# Designing an antibody Fv against a DUF1801 domain-containing protein

The target is a DUF1801 domain-containing protein from Pseudomonadota.

Target sequence: MSGVVIVDNGEYDDIKDNMKAELVHRAKSILPGGEIVEMVVWRLPRPVAGSSHPYKYRLFFGRDGKRIVGFDNERGKGDHCHLDGKEYPYRFTSVNELMADFLAEVRKRMPT

Starting Fv, numbered sequentially along each chain: VH: QVQLVQSGAEVKKPGASVKVSCKASGYTFTHHNINWVRQAPGQGLEWIGVINIRRDLGWLDQKFKDRVTITVDKSTSTAYMELSSLRSEDTAVYYCARLPGPFDPDSYWGQGTLVTVSS VL: EIVLTQSPATLSLSPGERATLSCRASESLDGLPFPILNWFQQKPGQPPKLLIHATSNLASGVPSRFSGSGSGTDFTLTISSLEPEDFAVYFCQQDYLLIYTFGGGTKVEIK

Co-folded model of the target and the binder:
Amino acid sequence: MSGVVIVDNGEYDDIKDNMKAELVHRAKSILPGGEIVEMVVWRLPRPVAGSSHPYKYRLFFGRDGKRIVGFDNERGKGDHCHLDGKEYPYRFTSVNELMADFLAEVRKRMPT
Amino acid sequence: QVQLVQSGAEVKKPGASVKVSCKASGYTFTHHNINWVRQAPGQGLEWIGVINIRRDLGWLDQKFKDRVTITVDKSTSTAYMELSSLRSEDTAVYYCARLPGPFDPDSYWGQGTLVTVSS
Amino acid sequence: EIVLTQSPATLSLSPGERATLSCRASESLDGLPFPILNWFQQKPGQPPKLLIHATSNLASGVPSRFSGSGSGTDFTLTISSLEPEDFAVYFCQQDYLLIYTFGGGTKVEIK
Repeated sequence: MSGVVIVDNGEYDDIKDNMKAELVHRAKSILPGGEIVEMVVWRLPRPVAGSSHPYKYRLFFGRDGKRIVGFDNERGKGDHCHLDGKEYPYRFTSVNELMADFLAEVRKRMPT
Repeated sequence: QVQLVQSGAEVKKPGASVKVSCKASGYTFTHHNINWVRQAPGQGLEWIGVINIRRDLGWLDQKFKDRVTITVDKSTSTAYMELSSLRSEDTAVYYCARLPGPFDPDSYWGQGTLVTVSS
Repeated sequence: EIVLTQSPATLSLSPGERATLSCRASESLDGLPFPILNWFQQKPGQPPKLLIHATSNLASGVPSRFSGSGSGTDFTLTISSLEPEDFAVYFCQQDYLLIYTFGGGTKVEIK
């Protein structure tokens, strides 16, 4: 792993060689009812701002142009989820458990 | 090391209920879903339902929606499946299992519990 | 619900022969968030044992003579050279957003 330090003096912002992110998972699906599932998970060389772990993620489930379930830790907000328009803190433990939790909340909001 | 140990065989009359237990050991119980699957004599595998223990959310195959209840006791790392209004066609071996998931490539099955329904 | 249809129902072969087992899904699995098509082996009196997860990945401890492939609606389990312990029933299984289905099984028996 290259260890080049990123220097932020207005000229160096996100040098590609220094911010190697490993893609763990990316998917987009359109379900039979027209629902959209989007998932992206990256592993960074350093912990994500606002989180104590190296996984940056955004998991999305939506219907009729609205987000119904979301799990993300973007924009320095730490791990959180969005359920039916309300935001909650989320306790990250592993990508495995993150996916299980996301899929469970999605399934809860699918037709039987 | 991972082990799912089920309760013993049961003989029931039509119309009764049965509750099968599944005690997990060798892993953190709340970190994995538990599925229930049955197999009638000489027949294939039939999925009954699943529970996500951490979220306390479960789903059943539509065939069982009105007759099956899946529960857990986190303090004893035990899952339960109760099937009510038993019929002779419910005679089967009932399994609890961890089935593979998106980021969980492993599978573990209990030893099976024979439930015999006879009048 | 996605229905999995396995064929043939019975495959009669001798040790050393190549076995090819088919599993067909009623709907394409390519559009799912995860490609969850698994294969299990079951011997009499035993619970099923995982062989292949996610179409082509061998489970721990499974011999390399087993392989899985496929996409869309058509999936295959191949046993390159049958051993005596391979005569068993094989099930495919899929997971669609926490709704699971099993195929009807293919019995591989000694000719």

Every structure and change in binding described here is a computed prediction, and none has been measured.

## The CDR-L1 and CDR-H2 contacts

Is binding impaired by heavy D104R together with light G31S? Yes, the prediction is that it is severely impaired. In the starting design, our first incumbent, heavy D104 in CDR-H3 only grazes target N96, while light G31 in CDR-L1 makes a backbone hydrogen bond to target S29. The candidate has no reliable placement on the target. Reversing a charge or losing glycine's backbone freedom could each be responsible.

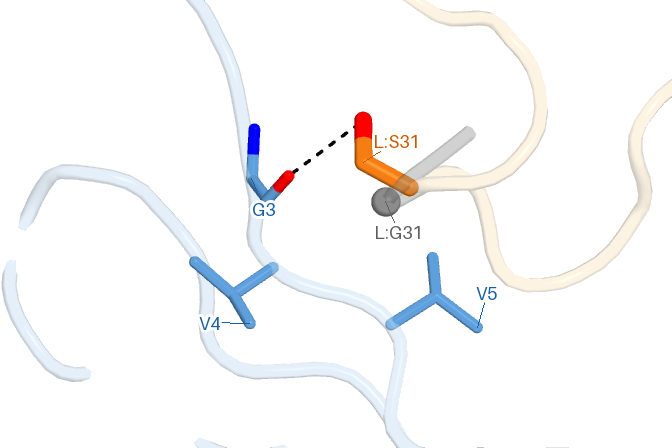
Light G31S with target G3, V4 and V5, showing the old side chain in gray, the new one in orange and target residues in blue. Each close-up shows one of several predicted models, with close polar atoms joined by dashes; the text goes by what most predictions agree on, which may be fewer bonds.

How does a candidate with heavy R55K and light P33E fare against the incumbent? It is predicted to fare far worse. Heavy R55 in CDR-H2 lies against target D101, A104 and E105, forming a salt bridge with E105, and light P33 rests on target S29. After the mutations, the binding arrangement is uncertain. Lysine keeps the charge but lacks arginine's broad, flat tip, while glutamate replaces a rigid, nonpolar ring with a flexible acid. Either could matter.

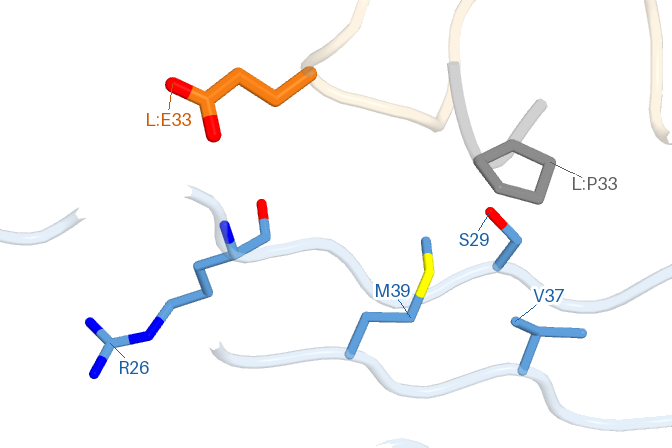
Light P33E, overlaid on the incumbent's pose, with target R26, S29, V37 and M39.

What happens to binding with heavy N52R? It likely drops sharply. Heavy N52 in CDR-H2 hydrogen-bonds to the backbone of target A100 and sits against A104, and the arginine version yields no dependable complex. A positive charge might seem suited to this acidic helix, but the position probably has room only for a short side chain.

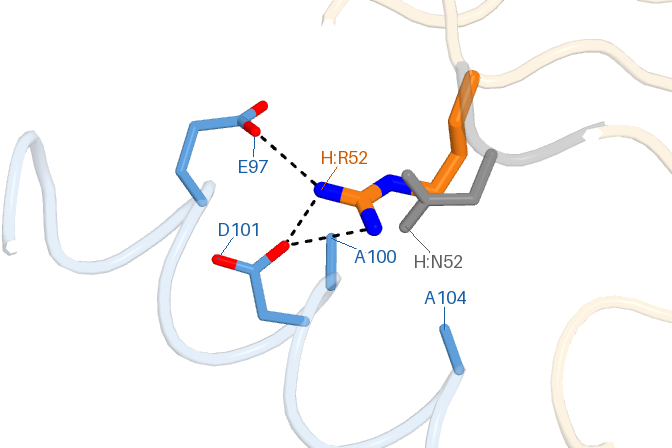
Heavy N52R with target E97, A100, D101 and A104.

Might light L32I make this a weaker binder? Not weaker, just about equivalent in the prediction. Leucine and isoleucine both merely brush target S29 from CDR-L1, so moving the branch point probably changes little that the target touches. The incumbent stays.

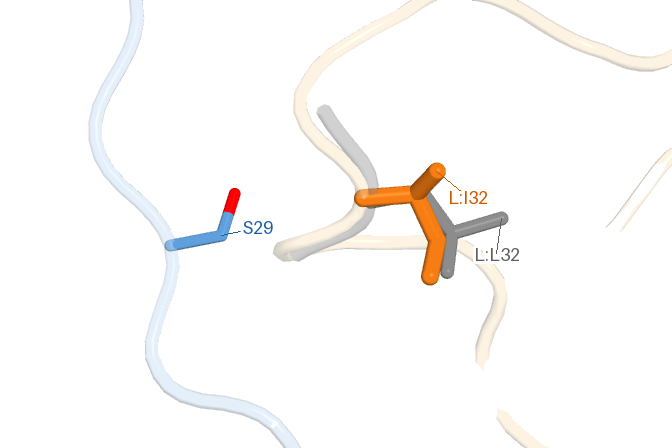
Light L32I beside target S29.

Is binding impaired by light G31T with light P33S? Yes, modelled binding is greatly impaired. Light T31 keeps the backbone hydrogen bond to target S29, while light S33 touches target A27 where proline touched S29. These modest changes hardly explain so large a loss. Glycine and proline both shape a loop's backbone, so replacing them may make the bound form of CDR-L1 harder to adopt.

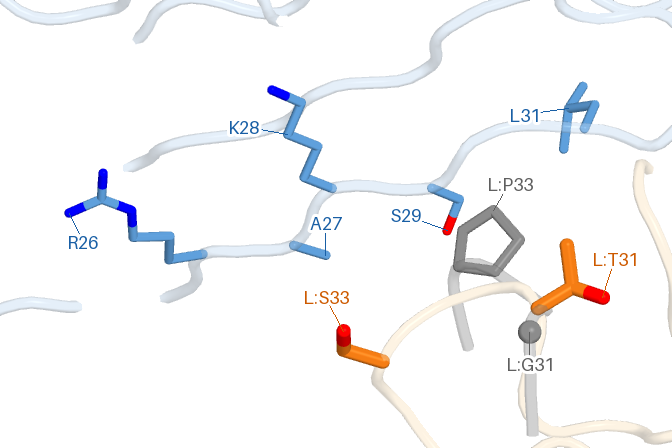
Light G31T and P33S, with the old binder overlaid on the new pose, near target A27, S29 and L31.

## Side chains facing the target's helix and strands

How does heavy L57Y compare with the incumbent? It is predicted to fare better. Leucine at this CDR-H2 position touches target A104 and K108, whereas tyrosine lies against R107 and K108. An aromatic ring suits the long stems and positive tips of these basic residues, which may explain the gain. Other contacts lapse, between heavy W59 and target K108, light F34 and target L103, and light L98 and target A104. Even so, this candidate becomes the incumbent.

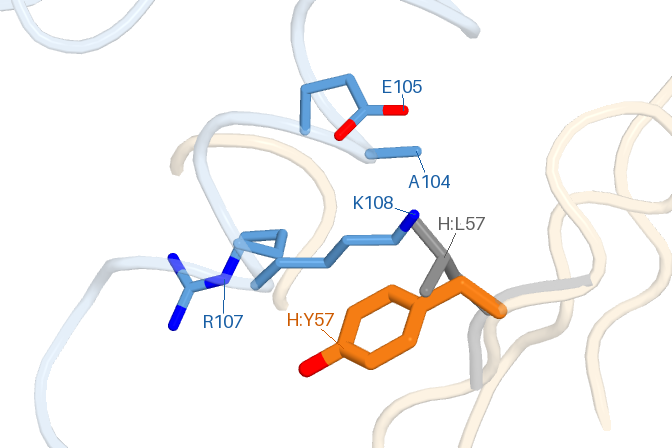
Heavy L57Y with target A104, E105, R107 and K108.

What happens to binding with light F34G? It likely falls a long way. Light F34 in CDR-L1 nestles against target H25, M39 and M99, where the strands meet the helix, and without its ring no convincing complex emerges. Glycine probably leaves this largely nonpolar patch unfilled and may also loosen the loop.

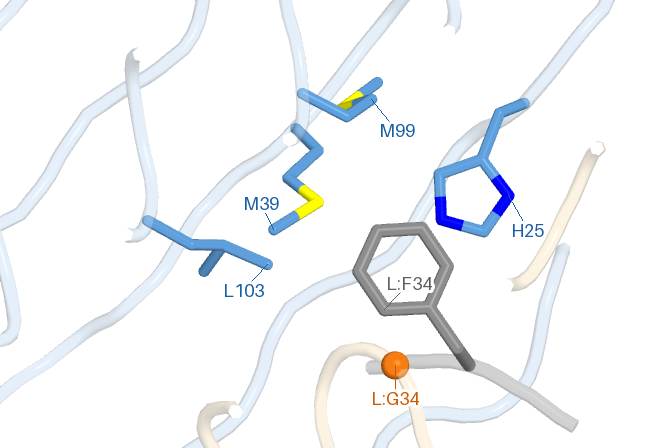
Light F34G, overlaid on the incumbent's pose, with target H25, M39, M99 and L103.

Might heavy Y57W with light L98F weaken binding? Yes, a weaker binder is predicted. Heavy W57 touches target A104, giving up tyrosine's contacts with R107 and K108. In CDR-L3, light F98 keeps leucine's contact with target L103 and adds A104.

Among the other changes, heavy R55 gains a salt bridge to target D101, but heavy H31 loses its hold on target E97 and heavy N52 its hydrogen bond to target A100. The bulkier rings may nudge the Fv out of position, though neither can be blamed alone.

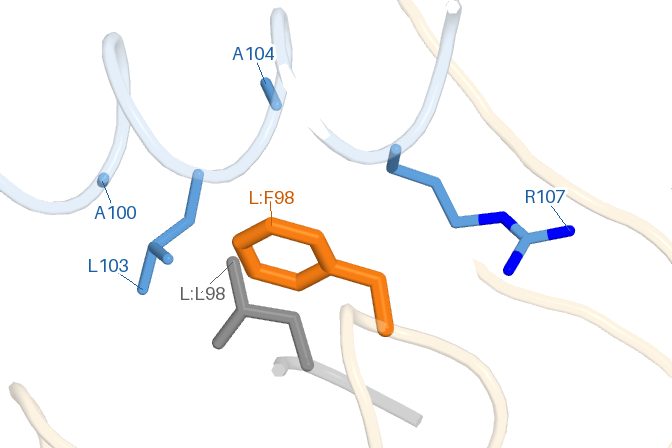
Light L98F with target A100, L103, A104 and R107.

## The heavy-chain loops near target E97

Is binding impaired by heavy G101K? Yes, and the computed loss is large. Glycine at this CDR-H3 position has no lasting contact with the target, while lysine forms a salt bridge with target E97. Heavy R55 also gains one with target D101. However, heavy H31 lets go of E97, and heavy N52 loses its bond to the target A100 backbone. The added side chain seems to disturb an existing network worth more than the new charge pairs.

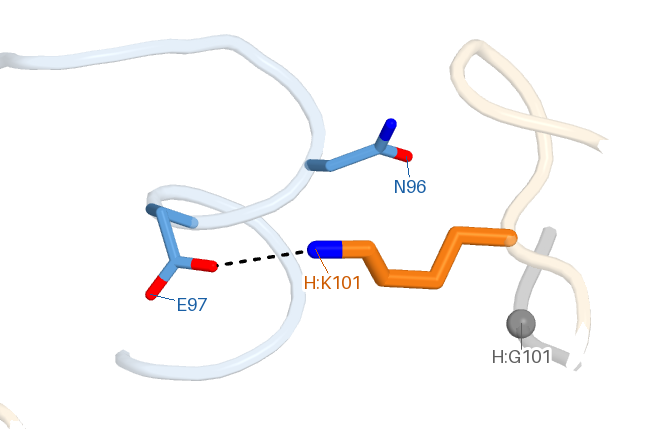
Heavy G101K with target N96 and E97.

How does the pairing of heavy H31S and heavy P102I fare? Better than the incumbent, according to the prediction. In CDR-H1, the smaller serine preserves histidine's hydrogen bond and close contact with target E97. In CDR-H3, isoleucine reaches target H25, where proline made no consistent contact, and light F34 regains target L103. The added packing is a plausible reason, but the credit belongs to the pair. Both mutations join heavy Y57 in the new incumbent.

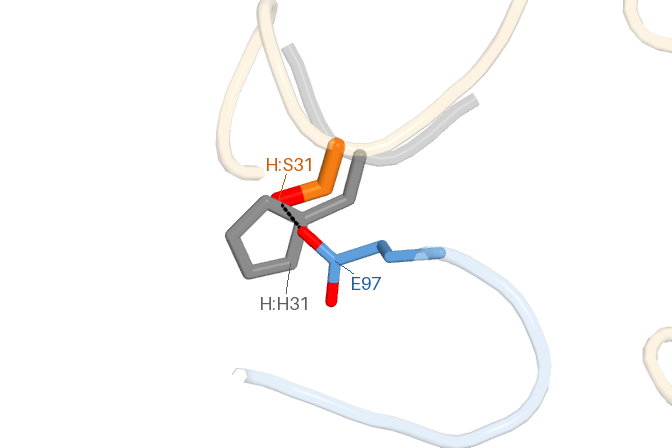
Heavy H31S beside target E97.

## CDR-L3 and the heavy-chain loops

What happens to binding with light L97M and light L98N? It likely goes down steeply. These CDR-L3 leucines cover target L31 and L103, respectively, and the candidate finds no well-defined fit. Asparagine brings a polar amide to a greasy contact, and methionine is more flexible than leucine. Their separate effects are unknown.

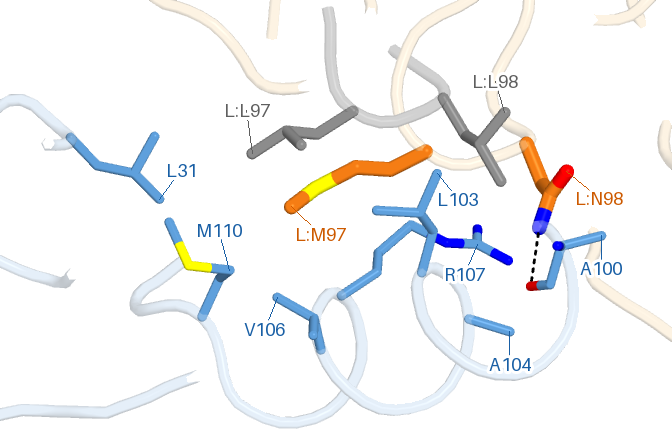
Light L97M and L98N with nearby target residues, including L31, L103 and R107.

Might heavy S31H with heavy Y57L make a weaker binder? Yes, a much weaker one is predicted. Heavy H31 touches target T93 and E97 but lacks serine's hydrogen bond. Heavy L57 meets target A104, E105 and K108 but misses R107. Light P33 also loses the incumbent's backbone hydrogen bond to target H25 and its contact with M39.

Both mutations restore starting residues, leaving heavy I102 as the only change from the start. That isoleucine apparently cannot sustain the advantage alone.

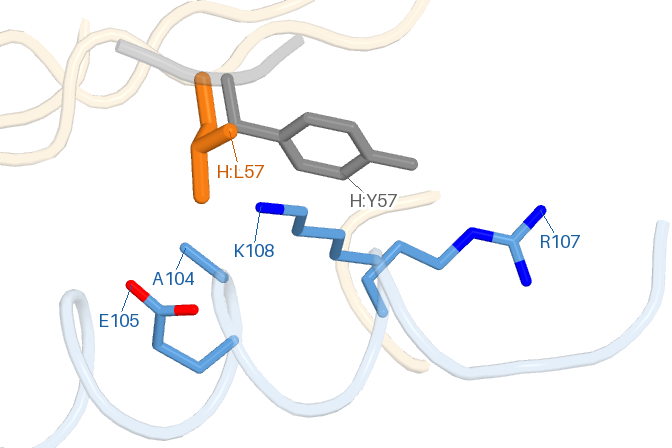
Heavy Y57L with target A104, E105, R107 and K108.

Is binding impaired by heavy F103Q together with light Y96W? Yes, it is expected to suffer badly. Heavy F103 in CDR-H3 sits among target V24, H25, V95, N96 and M99, whereas light Y96 in CDR-L3 only skims target L31 and P32. The candidate cannot be placed with any certainty. Losing the well-surrounded phenylalanine is the more obvious suspect, but tryptophan's bulk could contribute too.

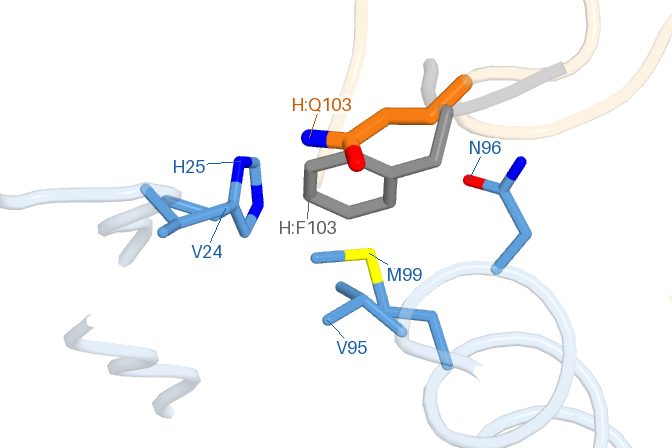
Heavy F103Q with target V24, H25, V95, N96 and M99.

How does heavy G101K fare now that the incumbent carries heavy S31 and I102? It is predicted to fare far worse. This time the lysine, like the glycine, makes no persistent target contact. Heavy R54 picks up target T93, and heavy R55 hydrogen-bonds to target Y90 and the R91 backbone, suggesting that the Fv has shifted. Heavy S31 loses target E97, and heavy N52 its bond to target A100. In both backgrounds, then, lysine disrupts the same network, perhaps by crowding or reshaping CDR-H3.

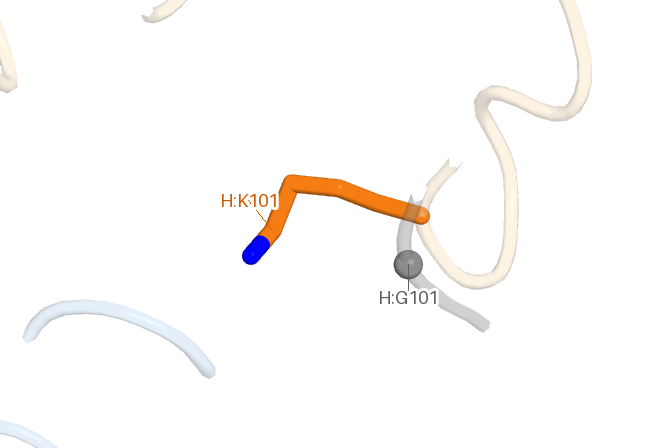
Heavy G101K, with no target residue close enough to be drawn.

## What the target asks of a binder

The best design carries heavy H31S, L57Y and P102I. It is predicted to bind far better than the starting Fv, with a confidently modelled interface.

Final sequence: VH: QVQLVQSGAEVKKPGASVKVSCKASGYTFTSHNINWVRQAPGQGLEWIGVINIRRDYGWLDQKFKDRVTITVDKSTSTAYMELSSLRSEDTAVYYCARLPGIFDPDSYWGQGTLVTVSS VL: EIVLTQSPATLSLSPGERATLSCRASESLDGLPFPILNWFQQKPGQPPKLLIHATSNLASGVPSRFSGSGSGTDFTLTISSLEPEDFAVYFCQQDYLLIYTFGGGTKVEIK

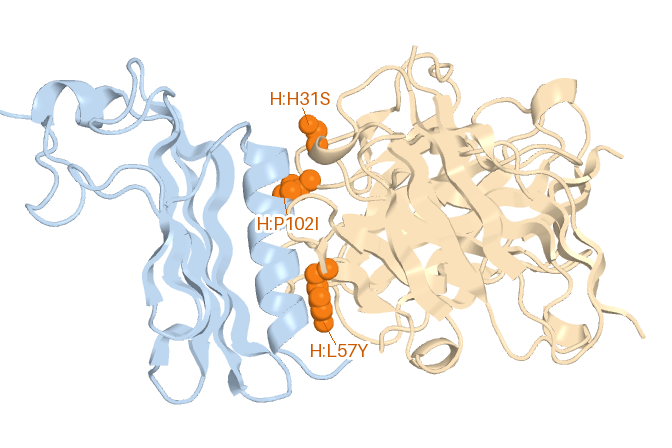
The final complex, with the target in pale blue, the binder in pale orange and side chains that differ from the start as orange spheres.

Along the target's helix, the predictions favor short polar residues at heavy S31 and N52, bonding to target E97 and to A100 and D101, respectively. Heavy R54 and R55 pair with the acidic target E97, D101 and E105. Farther along, tyrosine is favored at heavy 57 against target R107 and K108, with heavy W59 and light I99 also meeting R107.

Where the helix meets the strands, the predictions favor nonpolar cover. Heavy F103 fills the patch around target V24, H25 and M99, with heavy I102 alongside. Light F34 covers target M39 and L103, and light L97 and L98 meet target L31 and L103.

They also favor keeping light G31, light P33 and heavy G101, probably for loop shape, while light 32 accepts leucine or isoleucine. They disfavor removing the light F34 ring and putting a long basic side chain at heavy 52 or 101. Polar replacements at heavy 103 and light 98 also look risky, though both were tried only alongside other mutations.